The target is bacteriohemerythrin.

Target sequence: MNTRLSQGHEAAENPLIWSDAFLLGYGPMDDTHREFVAVVSALIGSDDTRIAACFAEVEKHLRDHFSTEDRWMVETDFPPRDCHIDEHAAVLKSLEEVKERLVQGDFFTVRDFARELAKWFPGHADYLDSALSHWMSKLRTGGKPIVLRRKLSFDGSVIPETK

Starting nanobody, numbered sequentially along the chain: EVQLVESGGGLVQPGGSLRLSCAASGVTLRVLMMGWFRQAPGKGREFVATHMDYAGKVRTNYADSVKGRFTISRDNAGNSVYLQMNSLRAEDTAVYYCLFLGSIVGIGPRAKFYWGQGTQVTVSS

Computed backbone of the complex, before any changes:
């Protein structure tokens, strides 16, 4: 249920600390996830003088992150894409609402949003991003060393898992 | 290891019906998505239908070629998926594969795709 990130209890103020346990094995996604942890942690820890700048970094990250993954899902005809894309859209809708609260000086809501992102991410990564990572990895290696340079038929039983 | 076993295939006349089923065995899966793909002779695998249950939201999707004729469903325990195929046509002839997306309970939270071995459906007059 609750994910413990290293040594703290669920009462820890920032439960989102990068560890190699987050690595899914698809490099572009792993790079993006490192950045997610960094920008969200910075927003959680920001004071009132830095919060707008930290929020802008989170916004830029989320839009780039989700647009890249959504593009992968659509271009590769990823089977569970609708649920995944909808979850990204819901997060972006919340981001837009929080952005308006930031403009009004409601810094509590902004930090609360950052903490909610931190709670949301491990489950999203473990279920939805892990599936996408597995899918994308099979496409890149589905045929190595016998790679066919064309669109792959999806067949998990054919691709060696050790390579 | 995870074994997905399809059943319910066979020979049927055009306009007939078949019901496919698929179950996971060997482990308990926390299942996120269940689906069906098919492969006609000389063609690649194509999407047929999916059922996804995530964050309390259930979604079903169908290929345009089967909408209104095929219905995907899941048992109450979530261990089996079914495909009810009505008004079958010759072009529905294919090997039908089930596909699960899920994580193995007790091993870890990461979801992976698992394929079944396939069951033959032949629609012939």
């Amino acid at each position: 249920m609750n994910t413990r990130l290293s040594q703290g209890h669920e009462a820890a103020e920032n439960p989102l600390i990068w560890s190699d346990a987050f690595l899914l094995g698809y490099g572009p996604m792993d790079d993006t996830h490192r950045e997610f942890v960094a920008v969200v942690s910075a927003l959680i820890g920001s004071d009132d003088t830095r919060i707008a700048a930290c929020f802008a970094e989170v916004e830029k990250h989320l839009r780039d992150h989700f647009s890249t993954e959504d593009r992968w899902m659509v271009e590769t005809d990823f089977p569970p894409r609708d649920c995944h894309i909808d979850e990204h859209a819901a997060v972006l809708k919340s981001l837009e609402e929080v952005k308006e609260r930031l403009v009004q000086g409601d810094f509590f809501t902004v930090r609360d949003f950052a903490r909610e992102l931190a709670k949301w991410f491990p489950g999203h990564a473990d279920y939805l991003d892990s599936a996408l990572s597995h899918w994308m990895s099979k496409l890149r290696t589905g045929g190595k060393p016998i790679v066919l340079r064309r669109k792959l038929s999806f067949d998990g039983s054919v691709i060696p898992e050790t390579k | 290891e995870v074994q997905l076993v399809e059943s319910g295939g066979g020979l049927v006349q055009p306009g007939g019906s078949l019901r496919l089923s698929c179950a996971a065995s060997g482990v308990t899966l926390r299942v996120l998505m269940m689906g069906w793909f098919r492969q006609a002779p000389g063609k690649g695998r194509e999407f047929v239908a999916t059922h996804m249950d995530y964050a309390g939201k259930v979604r079903t999707n169908y290929a345009d070629s089967v909408k209104g004729r095929f219905t995907i469903s899941r048992d109450n325990a979530g261990n089996s998926v079914y495909l009810q195929m009505n008004s079958l046509r010759a072009e529905d002839t294919a090997v039908y594969y089930c596909l699960f997306l899920g994580s193995i309970v007790g091993i870890g939270p990461r979801a992976k795709f698992y394929w079944g071995q396939g069951t033959q459906v032949t629609v012939s007059s």

Every structure and outcome below was computed, and none was measured in an experiment.

The first variant changed the binder's Tyr54 to Val, Arg110 to His and Phe113 to Trp. Tyr54, in CDR2, had hydrogen-bonded to target Glu87. In CDR3, Arg110 had bonded to the target backbone at Ala21 and Leu23, while Phe113 sat among target Phe78, Pro80, Ala131 and Trp135. The set was predicted to impair binding severely, so the starting design remained the reference, the design on which further replacements were made. No reliable binding pose emerged, perhaps because separate anchors were disturbed at once.

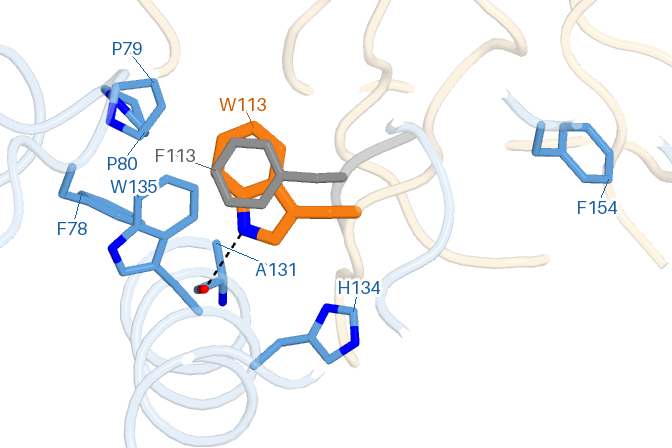
Phe113 to Trp amid target Phe78, Pro80, Ala131 and Trp135, with the old side chain gray, the new one orange and target residues blue. These views use one predicted model apiece and draw its polar contacts as dashes; the text counts only contacts that most of the models share.

Next came Leu32 to Trp and Met33 to Phe in CDR1, with Pro109 to Ile in CDR3. Leu32 had touched target Tyr127, Met33 target Pro79 and Pro80, and Pro109 target Asp126. The combination was predicted to be strongly deleterious, and the binder could not be placed with confidence. The larger aromatic rings may not have fitted against this surface.

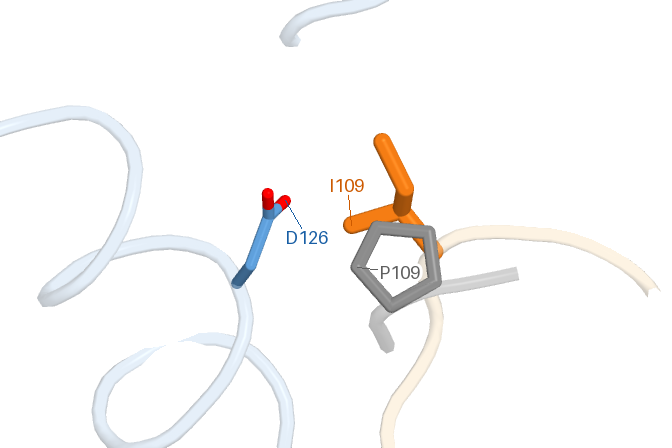
Pro109 to Ile beside target Asp126, overlaid on the reference pose.

Another variant combined Met33 to Trp, Arg110 to Val and Ala111 to Glu. Met33 had met the target's proline pair and Arg110 its Leu23 loop, while Ala111 lay against target Tyr127 and made backbone hydrogen bonds to Asp126 and Ser130. Predicted binding suffered badly. There was no trustworthy pose to inspect, but valine cannot supply arginine's side-chain hydrogen bonds, and glutamate might be repelled by target Asp126.

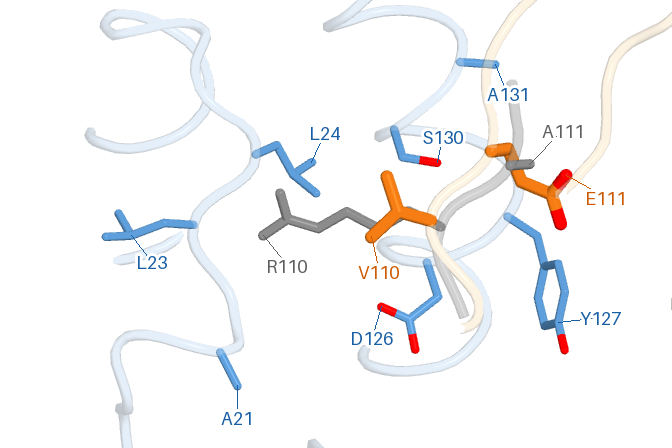
Arg110 to Val and Ala111 to Glu near target Ala21, Leu23, Asp126, Tyr127 and Ser130.

Met52 to Ile in CDR2 was tried with Ile107 to Val and Gly108 to Ser in CDR3. Only Met52 had been in steady contact, resting on target Pro80 and Cys83. These replacements were predicted to improve binding, and all were carried into a new reference. Ile52 kept the Pro80 contact but left Cys83, and Val107 and Ser108 found no lasting partners. Elsewhere, binder Tyr54 reached target Tyr127, and binder Asn61 lost its hydrogen bond to target Asp82. A shorter, stiffer side chain at 52 may have let CDR2 settle better, although the CDR3 changes could also have mattered.

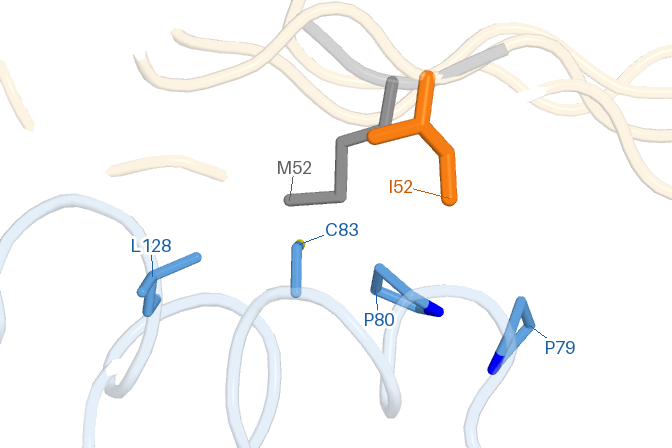
Met52 to Ile with target Pro79, Pro80, Cys83 and Leu128.

Val31 to Ile, Leu32 to Arg and Ser103 to Thr all lay around target Tyr127, which Leu32 had leaned on and the others had only grazed. Together they were predicted to impair binding greatly, leaving no dependable pose. Putting a charge in place of a hydrophobic contact is one possible cause.

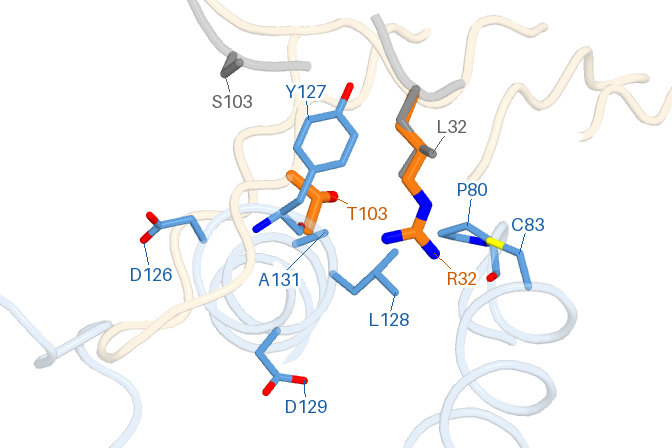
Leu32 to Arg and Ser103 to Thr around target Asp126, Tyr127 and Leu128, overlaid on the reference pose.

The following variant made Arg30 to Lys, Leu32 to Ser and Arg59 to Ile. Arg30 and Leu32 had both contacted target Tyr127, and Arg59 in CDR2 had formed a salt bridge with target Asp86. It was predicted to be highly deleterious, with the binder's position uncertain. Isoleucine cannot pair with an aspartate, and serine offers an aromatic ring little surface, so either loss could have contributed.

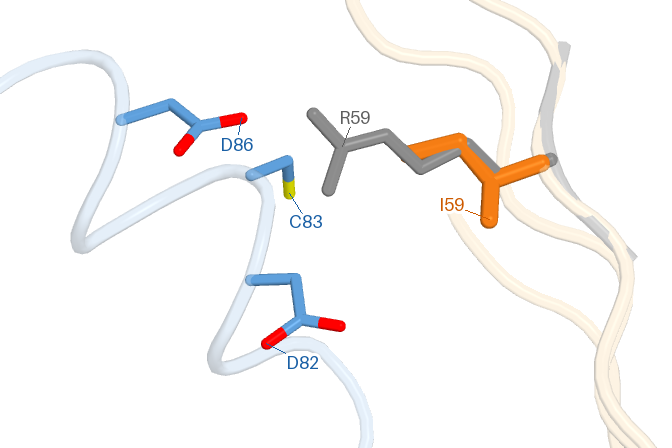
Arg59 to Ile facing target Asp82, Cys83 and Asp86, superimposed on the reference pose.

Arg30 to Asn was then joined by Leu99 to Tyr and Arg110 to Gly. Arg30 had lain against target Tyr127, and Leu99 in CDR3 had brushed target Pro79. In this reference, Arg110 had a salt bridge to target Asp126 as well as its bonds to the target backbone. A large loss of binding was predicted, and no convincing complex formed. Glycine removes the whole side chain at 110 and may also have loosened CDR3.

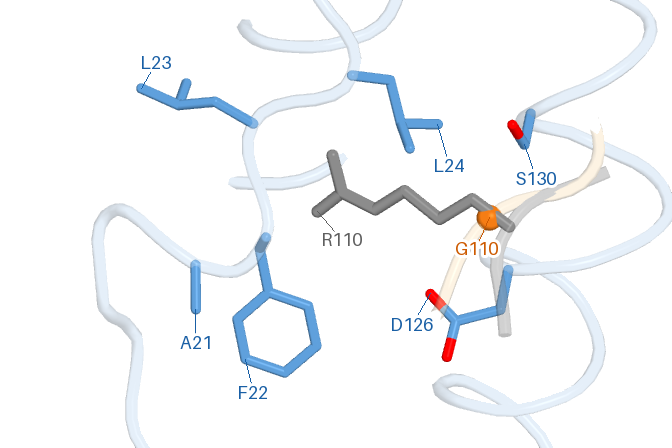
Arg110 to Gly near target Ala21, Leu23, Leu24 and Asp126, overlaid on the reference pose.

A variant confined to CDR3 changed Val105 to Pro, Arg110 to Lys and Ala111 to Gln. Val105 had no regular partner, Arg110 had held target Ala21, Leu23 and Asp126, and Ala111 had met target Asp126, Tyr127 and Ser130. The set was predicted to be beneficial and became the reference.

The binder shifted on the target. Lys110 bonded to the backbone of target Ala21 and lay along Leu24 and Ser130, without the salt bridge. Gln111 gave up the backbone bond to target Asp126, kept Tyr127 and Ser130, and added Ala131. Its longer reach may have improved the fit to that helix, while Pro105, still without a steady contact, may have stiffened the loop.

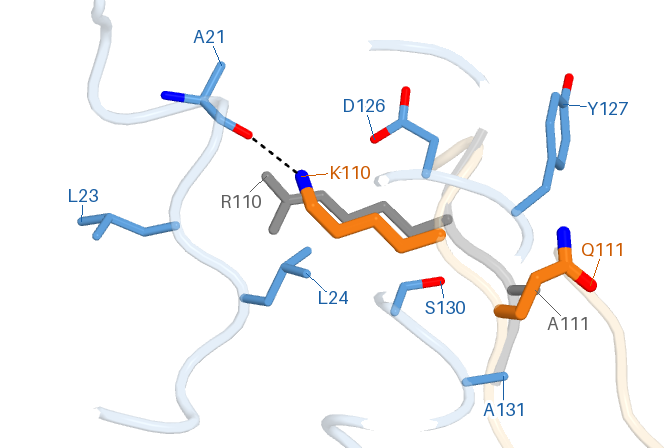
Arg110 to Lys and Ala111 to Gln with target Ala21, Leu24, Tyr127, Ser130 and Ala131.

Pro109 to Thr was next combined with two reversions, Lys110 to Arg and Gln111 to Ala. Pro109 had rested on target Asp126, Lys110 had bonded to target Ala21, and Gln111 had spanned target Tyr127 and Ala131. This was predicted to impair binding sharply. The pose moved, Thr109 hydrogen-bonded to target Asp126, and Arg110 and Ala111 recovered their earlier bonds, but position 111 no longer reached Ala131. The added polar contacts apparently did not make up for losing the glutamine's fit or the proline's rigidity.

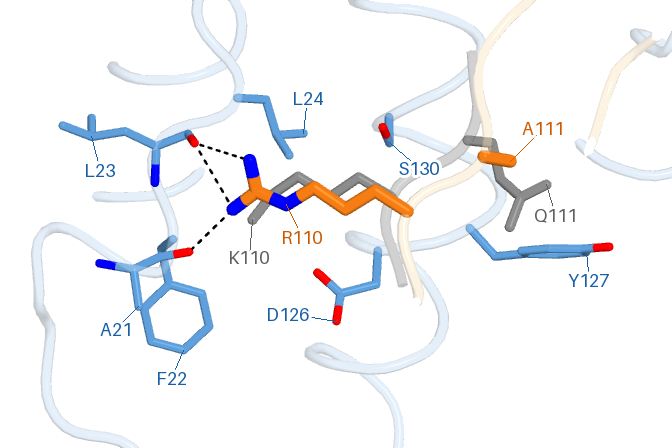
Lys110 to Arg and Gln111 to Ala beside target Ala21, Leu23, Asp126, Tyr127 and Ser130.

Tyr54 to Phe, Arg59 to Asn and Leu99 to Phe followed. Tyr54 and Arg59 had engaged the target's acidic Glu87 and Asp86, respectively, and both had touched Cys83, while Leu99 skimmed target Pro79 and Trp135. The variant was predicted to be strongly deleterious. In a shifted pose, Phe54 retained only target Leu128, Asn59 had no stable contact, Phe99 remained marginal, and binder Ile52 came away from target Pro80. Removing both the hydroxyl and the positive charge probably released CDR2 from the acidic helix.

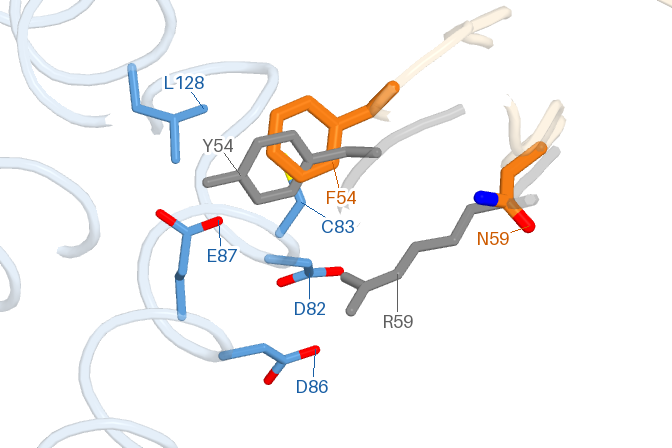
Tyr54 to Phe and Arg59 to Asn opposite target Cys83, Asp86, Glu87 and Leu128.

Another variant carried Ile52 to Met, Lys110 to Arg and Gln111 to Gly. Ile52 had touched target Pro80, Lys110 target Ala21, Leu24 and Ser130, and Gln111 target Tyr127 and Ala131. Binding was predicted to be much impaired. Met52 regained target Cys83 and Arg110 the salt bridge to target Asp126, but Gly111 made only backbone hydrogen bonds. This again suggested that the glutamine side chain mattered, without isolating it.

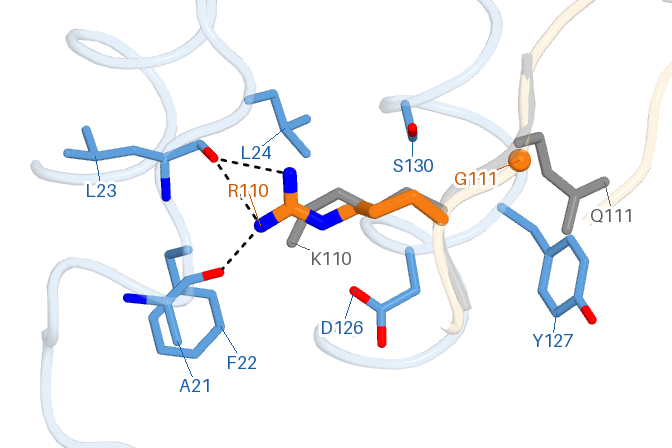
Lys110 to Arg and Gln111 to Gly with target Ala21, Leu24, Asp126, Tyr127 and Ser130.

Leu101 to Val, Pro109 to Asp and Phe113 to Asn all fell in CDR3. Leu101 and Phe113 had shared the hydrophobic patch around target Pro80 and Ala131, and Pro109 had adjoined target Asp126. The replacements were predicted to be severely deleterious, and the pose was unresolved. Smaller side chains likely left the patch poorly covered, and Asp109 would have faced a like charge.

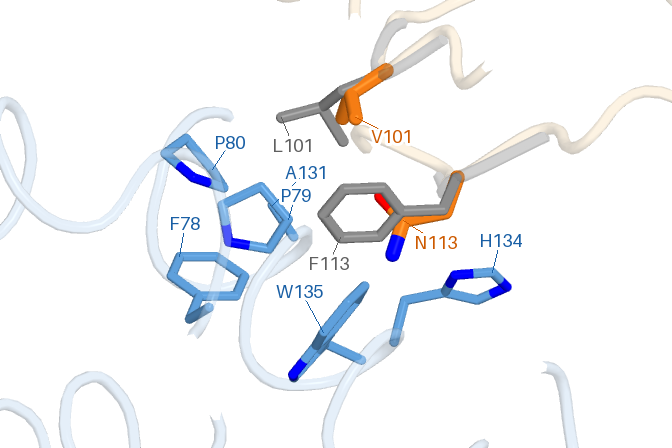
Phe113 to Asn and Leu101 to Val by target Phe78, Pro80, Ala131 and Trp135, overlaid on the reference pose.

Then came Arg59 to Ile, Lys110 to Asn and Gln111 to Val, at positions that had contacted target Asp86, Ala21 and Tyr127, respectively. They were predicted to impair binding heavily, with no credible placement of the binder. The shorter side chains may have fallen short of their partners, and positive charge was lost next to acidic parts of the target.

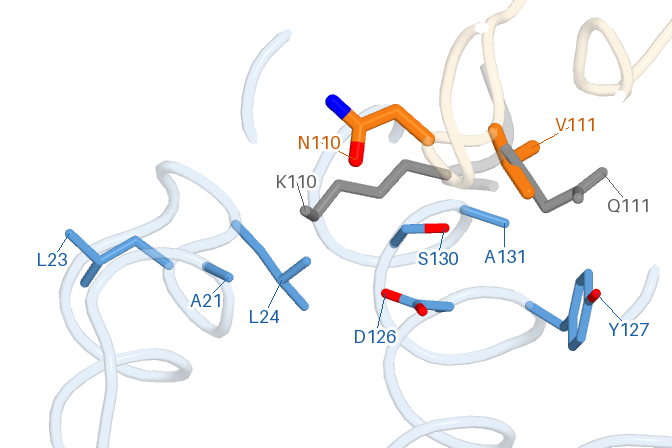
Gln111 to Val and Lys110 to Asn near target Ala21, Leu24, Tyr127 and Ala131, superimposed on the reference pose.

Tyr54 to Asn was tested with Leu101 to Arg and Lys112 to Asn. Tyr54 had touched target Cys83, Glu87 and Leu128, Leu101 target Pro80 and Ala131, and Lys112 target His134. The predicted effect was strongly deleterious. No reliable structure showed why, but arginine seems a poor match for the nonpolar surface that leucine had covered.

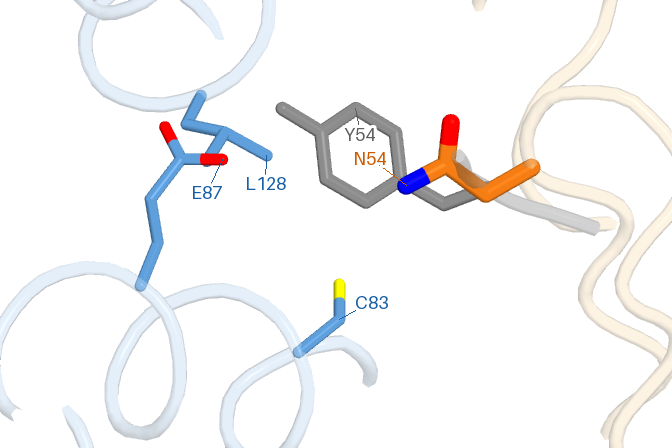
Tyr54 to Asn with target Cys83, Glu87 and Leu128, overlaid on the reference pose.

A further variant made Arg59 to Lys, Leu99 to Trp and Phe113 to Arg. Arg59 had bonded to target Asp86 and the Asp82 backbone, and Leu99 had sat at the edge of the hydrophobic patch occupied by Phe113. It was predicted to impair binding greatly and gave no clear pose. Lysine preserved the charge at 59, so the new charge at 113 or the bulk at 99 seem likelier causes.

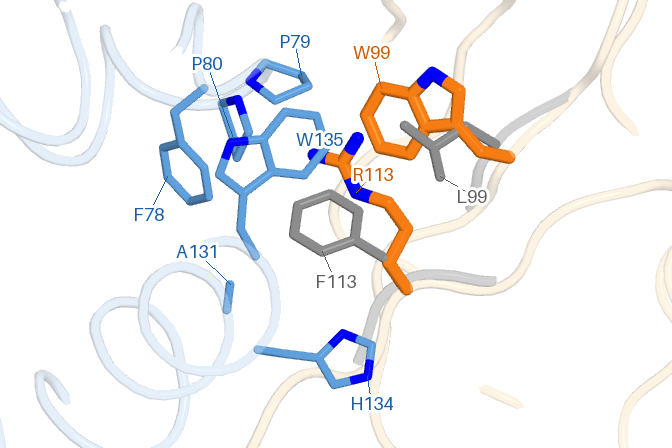
Phe113 to Arg and Leu99 to Trp among target Phe78, Pro79, Pro80 and Trp135, laid onto the reference pose.

Tyr54 to Phe returned alongside Leu99 to Tyr and Leu101 to Arg. Tyr54 had bonded to target Glu87, Leu99 had lightly met target Pro79 and Trp135, and Leu101 had covered target Pro80 and Ala131. This set was predicted to be highly deleterious, with no dependable complex. The missing hydroxyl and the charge at 101 are both plausible reasons, though their effects could not be separated.

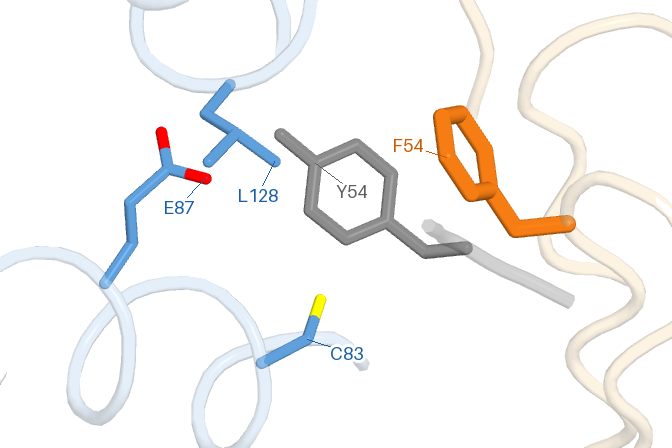
Tyr54 to Phe beside target Cys83, Glu87 and Leu128, superimposed on the reference pose.

Met33 to Leu, Tyr54 to Arg and Pro109 to Asn altered every CDR. The old residues had met the target's proline pair, Glu87 and Asp126, respectively. The variant was predicted to impair binding by a wide margin. Yet Leu33 kept both prolines, Arg54 formed a salt bridge with target Glu87, and Asn109 touched target Asp126 and Tyr127. Position 54 did lose target Leu128, and binder Arg59 lost target Cys83, but the contacts did not clearly explain so large an effect.

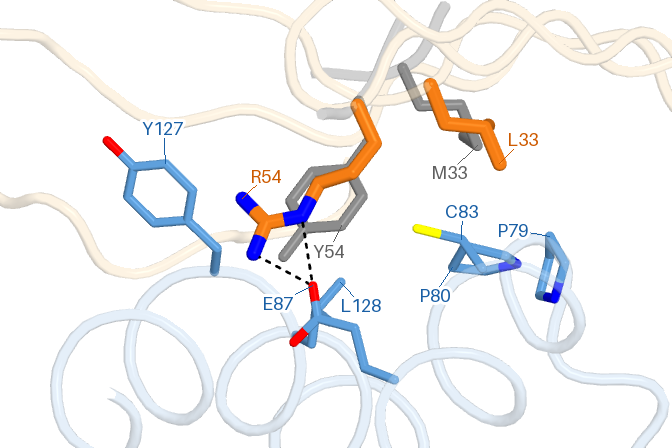
Tyr54 to Arg and Met33 to Leu with target Pro79, Pro80, Cys83, Glu87 and Tyr127.

Ala55 to Lys in CDR2 was combined with Pro109 to Ser and Lys110 to Arg. Ala55 had lacked a consistent contact, Pro109 had touched target Asp126, and Lys110 had bonded to target Ala21. The set was predicted to be neutral, and the reference was kept. With the pose shifted, Lys55 formed a salt bridge with target Glu87, and Ser109 and Arg110 both bonded to target Asp126. These polar contacts may only have repaid the cost of displacing water. Since Gln111 was retained here, the result also hinted that its loss mattered more than the return of Arg110 in the earlier reversions.

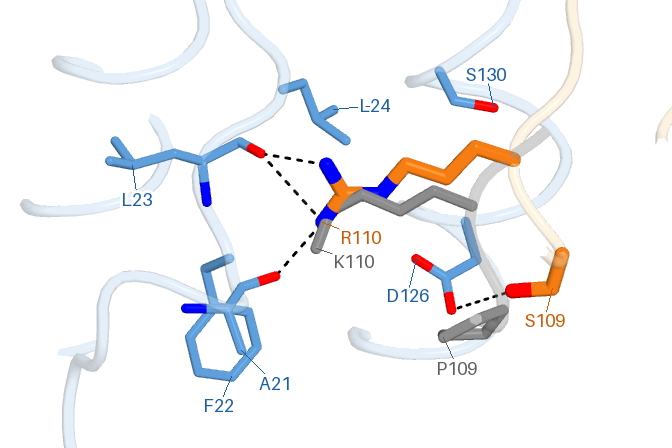
Lys110 to Arg and Pro109 to Ser near target Ala21, Leu23, Asp126 and Ser130.

The best design overall carried Met52 to Ile, Val105 to Pro, Ile107 to Val, Gly108 to Ser, Arg110 to Lys and Ala111 to Gln. It was predicted to bind far better than the start, with moderate confidence in the modelled interface.

Final sequence: EVQLVESGGGLVQPGGSLRLSCAASGVTLRVLMMGWFRQAPGKGREFVATHIDYAGKVRTNYADSVKGRFTISRDNAGNSVYLQMNSLRAEDTAVYYCLFLGSIPGVSPKQKFYWGQGTQVTVSS

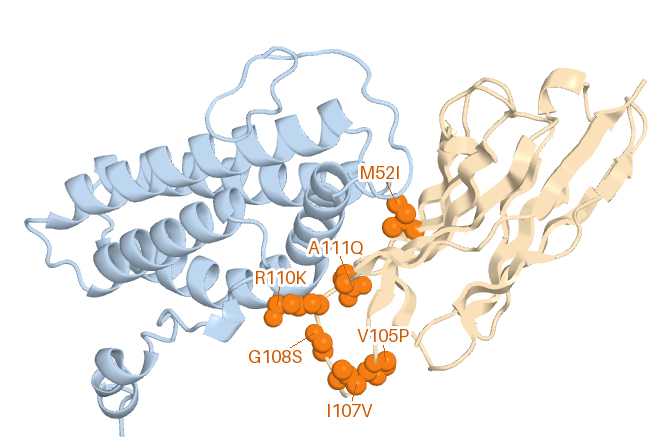
The whole final complex, with the target pale blue, the binder pale orange and side chains that differ from the start as orange spheres.

Against this target, the predictions favor hydrophobic side chains over the patch formed by its Phe78, Pro79, Pro80, Ala131 and Trp135, supplied by binder Met33, Phe37, Ile52, Leu101 and Phe113. Along the target's acidic helix, they favor binder Tyr54 offering a hydroxyl to Glu87 and binder Arg59 pairing with Asp86. In CDR3, they favor a long, positive side chain at 110, lysine or possibly arginine, to reach the backbone of target Ala21, and glutamine at 111 against target Tyr127 and Ala131.

The predictions disfavored variants that put charge or extra bulk on the hydrophobic patch, replaced Tyr54 or Arg59, or shortened Gln111, and added hydrogen bonds or salt bridges were no guarantee of a gain. Because the replacements always came in groups, each preference at a single position remains an inference.